The target is a DUF1993 domain-containing protein from the Pseudomonas syringae group.

Target sequence: MRLSQSGYVMSISLYAASIPVFQQMLNALSDVLTKAEAYATEKKIQPPALLQARLFPDMLPFTRQVQIAVDFAKGASARLAGVEIPQYDDTETTFAELQALLAKTLAFIGSITPEQVRSTARKVSKSSCVPAPKRKRV

Starting minibinder sequence: MLKSLLKALEKQLEKKAEELKKKPGSEKSKKALDKVEKKLIMVRIFIDYVEDNGDEEYSKELAQTLLVFIQGIFKTID

In silico complex, binder last:
């Protein structure tokens, strides 16, 4: 990393423009969950009452919104790195389970190297991406 | 909604890339083309994701959040 900065006019890498943005999103969700958990404790609200909440009847529950955001971040990251997309079972129902989901997703994304992204980016730009199989949400 | 916005963005970026390719050899046009190609890679990855999960399950608010995320990536590339 140091050599590429010292030798050239800066042009941000695809890695630097993507992976940190995914990490910021997941960390923001972790912060929201921490605040929601503190609120539930203060108001003596049972966690399912808050985590299964919908703002409107046609909106997804908050647990599903976290699961979808995780799926988006891990799927985009895996495609960028040219690695297999981790399979998660979407069974989380508690604050602790959702935080663990965020933590393991951050660990997966953090394992991706700039070189993995560089190699795959050339392949993707020349041809269609190979989509990974994924269970449909209902 | 989200898919059609991503497809429109892809077409816009493809047009921009073709315009820049008509100016070979310029350092300025090479840097601009590099940025557009990185944006295209990201847009195509997101289109693939949406198509793999493609139905009307995404809430309006979740879709707007994901679009803001995509806009953040573009700003970082710029």
């Amino acid at each position: 990393m140091r050599l590429s900065q010292s030798g050239y006019v800066m042009s941000i890498s695809l890695y630097a423009a993507s992976i940190p943005v995914f990490q910021q999103m997941l960390n923001a969700l972790s912060d929201v969950l921490t605040k929601a958990e503190a609120y539930a404790t203060e108001k003596k609200i049972q966690p399912p009452a808050l985590l299964q909440a919908r703002l409107f009847p046609d909106m997804l529950p908050f647990t599903r919104q976290v699961q979808i955001a995780v799926d988006f971040a891990k799927g985009a990251s895996a495609r960028l790195a040219g690695v297999e997309i981790p399979q998660y079972d979407d069974t989380e129902t508690t604050f602790a389970e959702l935080q663990a989901l965020l933590a393991k997703t951050l660990a997966f994304i953090g394992s991706i190297t700039p070189e993995q992204v560089r190699s795959t980016a050339r392949k993707v730009s020349k041809s269609s991406c190979v989509p990974a199989p994924k269970r449909k949400r209902v | 909604m989200l898919k059609s916005l991503l497809k429109a963005l892809e077409k816009q970026l493809e047009k921009k890339a073709e315009e820049l390719k008509k100016k070979p050899g310029s350092e300025k046009s090479k840097k601009a083309l590099d940025k557009v190609e990185k944006k295209l890679i990201m847009v195509r990855i997101f289109i693939d994701y949406v198509e793999d999960n493609g139905d009307e399950e995404y809430s309006k608010e979740l879709a707007q959040t994901l679009l803001v995320f995509i806009q953040g990536i573009f700003k970082t590339i710029d």

Every structure and binding outcome here is a computed prediction rather than a measurement.

The first candidate, L66N/I77V, replaces binder residues in helix 3 that rest on the target's F72 and A17, respectively. How does it fare against the starting design? It is predicted to fare worse and is set aside. It has no reliable pose, though polar asparagine plausibly suits an aromatic neighbor poorly.

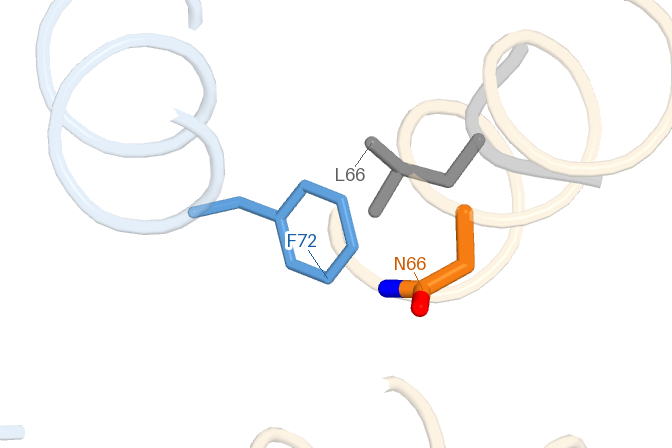
L66N beside target F72, with the old side chain gray, the new one orange and target residues blue. In every panel, a dashed line is a polar contact in that particular model; the text counts only contacts that most of the models share.

K30L/I45V/D48S/N53R alters helix 2. Binder K30 has no lasting contact, I45 lies against target A76, R79 and L80, D48 grazes target R79, and N53 brushes target D71 and the chain's tail. Does it outperform the starting design? Yes, in the prediction, and it becomes the best design so far. V45 keeps the old contacts and adds target V130, S48 hydrogen-bonds to target R79, and R53 forms a salt bridge with target D71, despite the like-charged R64 nearby. These polar pairings may help, but the replacements share the credit.

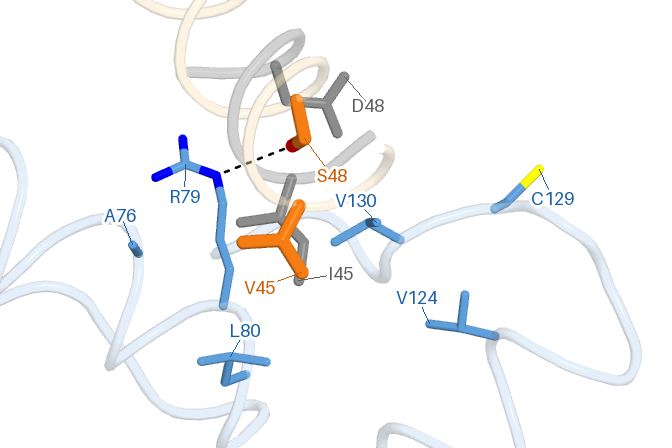
I45V and D48S near target A76, R79, L80 and V130.

In Y49A/R53K/K60L/L66F, the outgoing Y49 hydrogen-bonds to target D71 and lies along F72, G75 and R79. Binder R53 and K60 pair with target D71 and D58, and L66 touches target F72. Does this candidate bind less well than the best design so far? Yes, far less well by prediction, with no dependable pose. Losing a ring and a charge together may strip away too much.

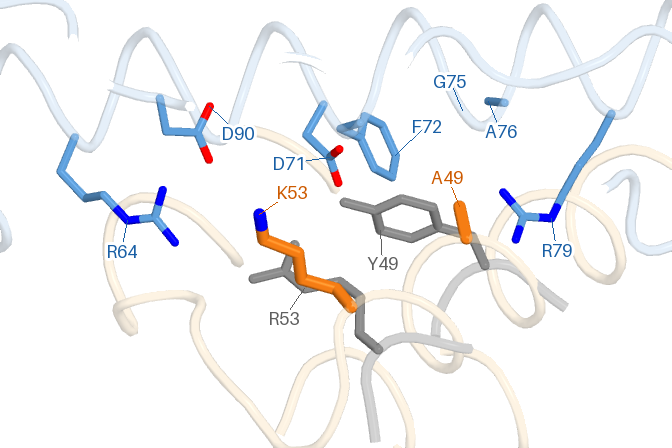
Y49A and R53K near target R64, D71, F72 and R79.

What about L66F alone, swapping the leucine against target F72 for a ring: does it strengthen, weaken or preserve binding? It weakens it, by the computed estimate. F66 touches both I68 and F72 of the target, so added contact is no guarantee of improvement. Leucine's shape may simply fit better.

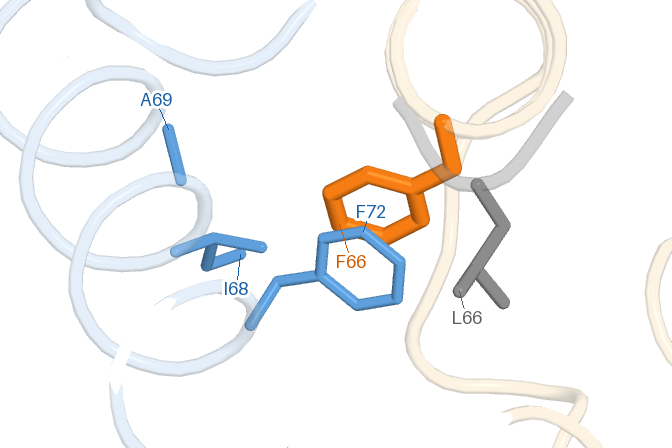
L66F beside target I68, A69 and F72.

Y49E/Y58E replaces the binder tyrosine spanning target D71 to R79 and a loop tyrosine that touches target I68 and hydrogen-bonds to R64. Is binding compromised? No, predicted binding strengthens, and this is now the best design so far. E49 still lies along target F72 and G75 and forms a salt bridge with R79, while E58 makes no lasting contact. The bridge may outweigh repulsion from target D71, though neither replacement is tested alone.

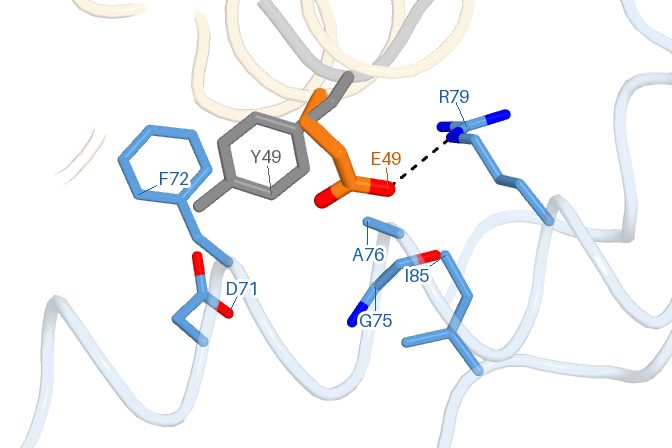
Y49E among target D71, F72, G75 and R79.

Consider I41E/D52L/S59K/F69M. Binder I41 meets target L14, A121 and V124, D52 pairs with target R79 and R135, S59 touches target L60, and F69 nestles among target F22, M25 and F72. How does this candidate compare? It is predicted to fare far worse, in a different pose. E41 only skims the target, L52 cannot form salt bridges, K59 loses contact, and M69 shifts to target M25, L29 and A69. Charging a hydrophobic contact while removing a useful charge is a plausible cause.

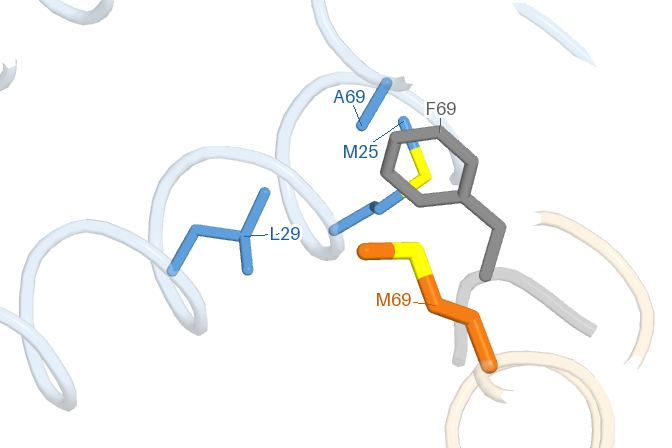
F69M near target M25, L29 and A69, with the old binder laid onto the new pose.

T76K changes a threonine near the end of helix 3 that touches target A17. Does it outperform the best design so far? Yes, it is predicted to, and it takes over that role. K76 reaches both A17 and V21 of the target. No salt bridge appears, so the benefit probably comes from lysine's long hydrocarbon stem.

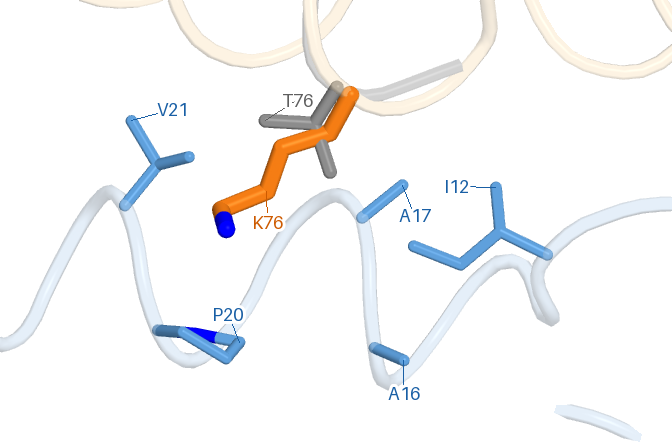
T76K beside target A17, P20 and V21.

In K38Y/E61Y, the original K38 hydrogen-bonds to target S11 and the I12 backbone and leans on L14. Binder E61 touches target M59 and Q65 and hydrogen-bonds to the L60 backbone. Does the candidate bind less well? Yes, according to the model. Y38 lies on target M10, S13 and L14, and Y61 on target L60. Both positions lose their hydrogen bonds, as does binder D34, and ring packing apparently fails to compensate.

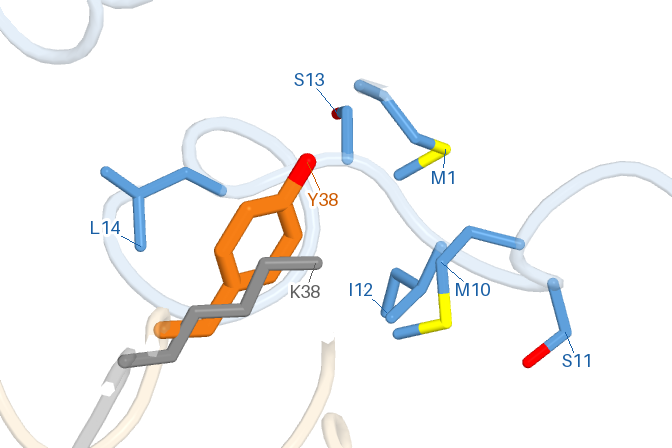
K38Y near target M10, S11, I12, S13 and L14.

K22W/M42V/F69V/G72I replaces binder K22, with no lasting contact, M42 on target L14, S18 and L80, F69 in its hydrophobic patch, and G72, which grazes target V21. Is binding strengthened, weakened or preserved? Roughly preserved, by the computed estimate, so the best design so far stays. The pose changes, putting V42 on target V21, V69 on target M25 and L29, and I72 on target A28 and V32. New hydrophobic contacts may offset those lost.

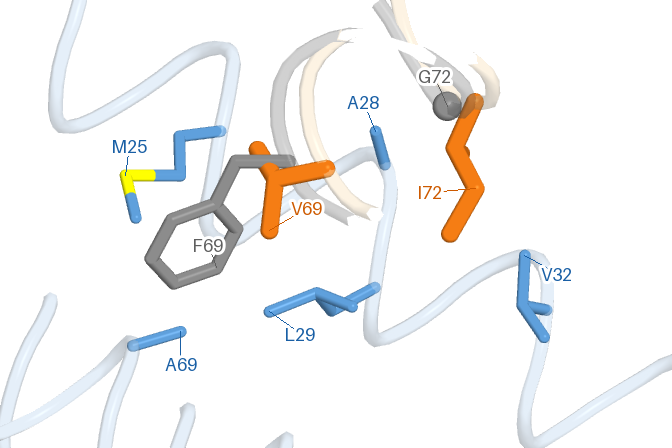
F69V and G72I near target M25, A28, L29 and V32, with the old binder laid onto the new pose.

G54M/G72A enlarges binder glycines, one in a loop without lasting target contact, the other just reaching target V21. Does this compromise binding? Yes, in the prediction. A72 now rests on target V21 and M54 finds no partner, so the contacts do not explain the decline. The loop may need glycine's flexibility.

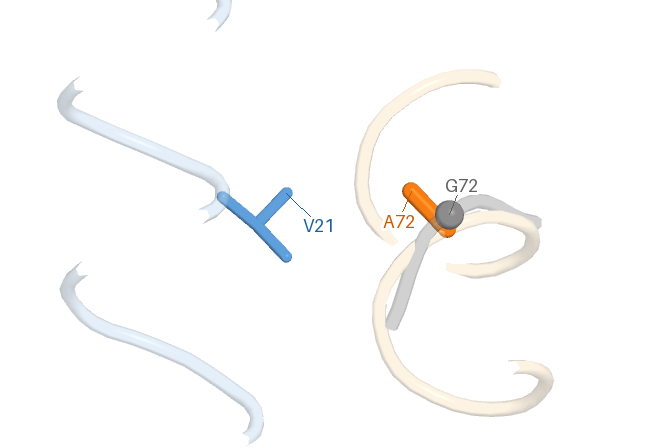
G72A beside target V21.

For K21G/S48H/V68I/F69L, binder K21 has no regular partner, S48 touches target R79, V68 touches target M25, and F69 meets target F22, M25 and F72. How does this candidate fare? About equally in the model, and it is not kept. H48 stays on target R79, the binder's I68 loses contact, and L69 keeps the ring's partners while adding target V21. An aromatic ring seems dispensable here.

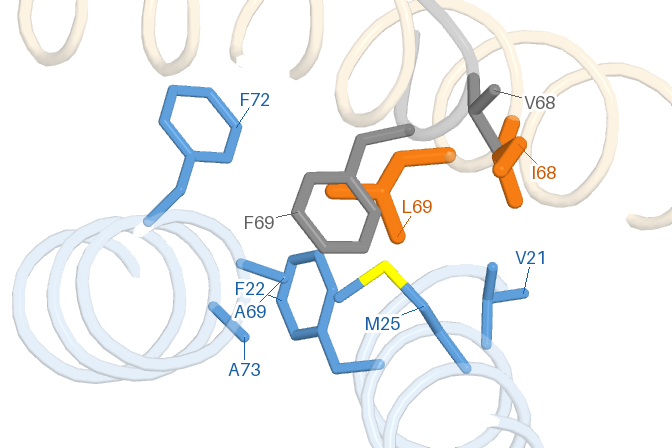
F69L and V68I near target V21, F22, M25 and F72.

E27A/E61N removes acidic side chains: E27, without lasting target contact, and E61, beside target M59, L60 and Q65. Does it outperform the best design so far? No, it is predicted to underperform. N61 touches only target L60 and lacks the backbone hydrogen bond, which may contribute, although E27A could matter too.

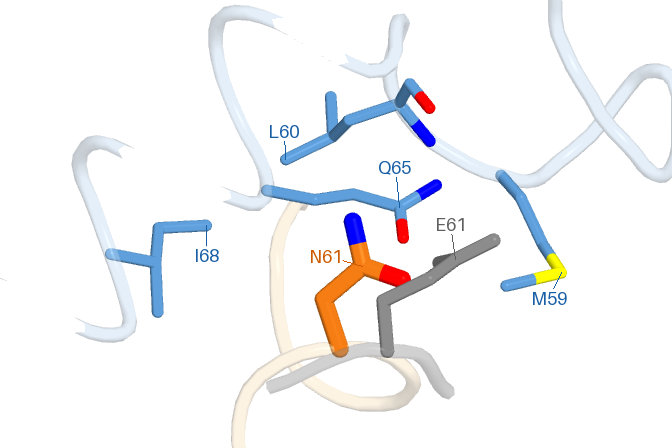
E61N near target M59, L60 and Q65.

K22L/E49Y changes the binder's noncontacting K22 and returns tyrosine to the position that bridges to target R79. Does it bind less well? Yes, far less well, by prediction. Y49 regains its hydrogen bond to target D71 but cannot form the salt bridge. Together with the earlier gain from Y49E/Y58E, this suggests glutamate is preferred, though K22L is not ruled out.

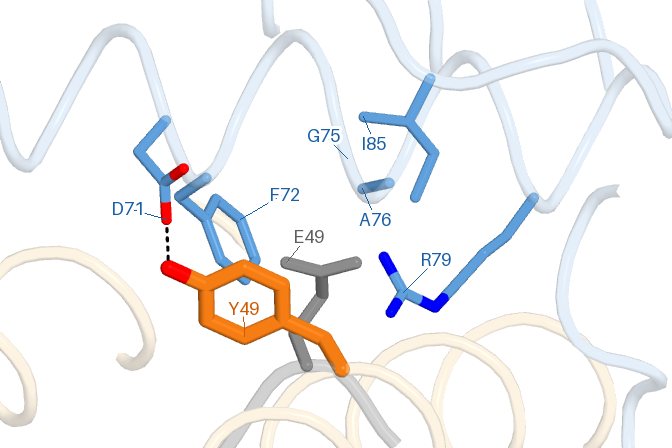
E49Y among target D71, F72, G75 and R79.

K76R exchanges the lysine lying on target A17 and V21 for another long, basic residue. Does it strengthen, weaken or preserve binding? It about preserves it, by the computed estimate, and lysine stays. R76 keeps those contacts, adds target P20 and hydrogen-bonds to the A16 backbone. Reaching target V21, as both residues do, may be what counts.

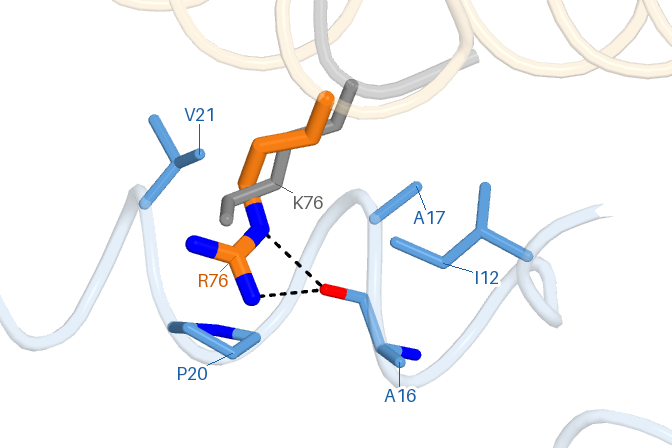
K76R beside target A16, A17, P20 and V21.

Does E61N on its own, replacing the glutamate against target M59, L60 and Q65, compromise binding? Yes, predicted binding suffers. This time N61 retains all those contacts, including the backbone hydrogen bond, so they leave the result unexplained. Glutamate's charge, or its greater tendency to form a helix, may matter.

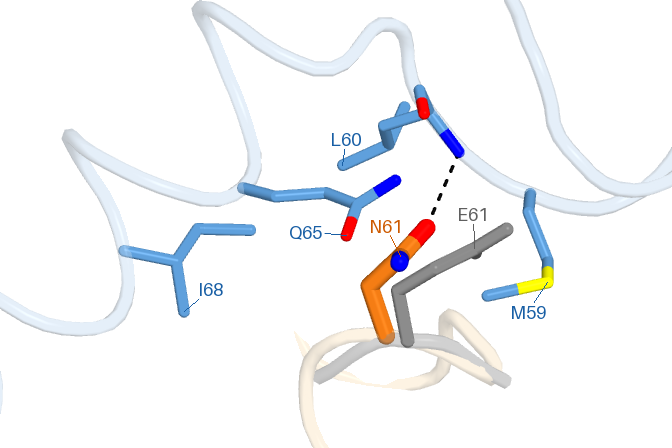
E61N alone, near target M59, L60 and Q65.

I73T puts a smaller, polar residue where the binder's isoleucine covers target A17, S18, V21 and F22. How does it fare? Worse, in the prediction. T73 holds on to target V21 only, and probably leaves this largely hydrophobic patch underfilled.

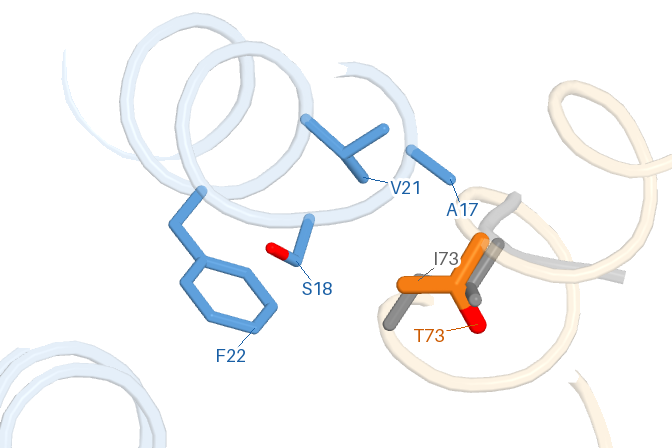
I73T beside target A17, S18, V21 and F22.

The best design overall carries K30L/I45V/D48S/Y49E/N53R/Y58E/T76K and is predicted to bind far better than the start, with a confidently modelled interface.

Final sequence: MLKSLLKALEKQLEKKAEELKKKPGSEKSLKALDKVEKKLIMVRVFISEVEDRGDEEESKELAQTLLVFIQGIFKKID

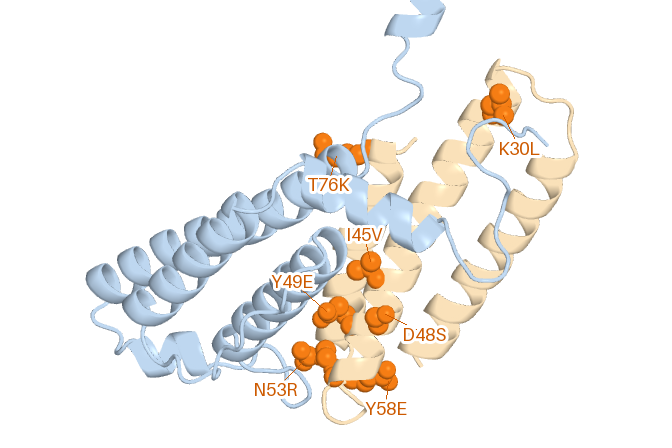
The whole final complex, with the target pale blue, the binder pale orange and side chains that differ from the start as orange spheres.

What does this target want from a binder? The predictions favor hydrophobic side chains at binder positions 41, 42, 45 and 46, covering target L14, F22, A76 and L80, and at 66, 69 and 73, covering target V21, F22, M25 and F72. Leucine suits 66 and isoleucine suits 73, while 69 appears to accept phenylalanine or leucine. Position 76 does well with lysine or arginine reaching target V21.

Around this core, they favor matched polar partners: binder E49 and D52 for target R79, binder R53 for target D71, binder D34 and K38 for the target loop at S11, and glutamate at binder 61. They argue against a polar residue at 73, a ring at 66 and asparagine at 61. Less certainly, since these changes come in combinations, they argue against charge at 41, asparagine at 66, tyrosine at 38, 49 or 61, and enlarging glycines 54 and 72 together.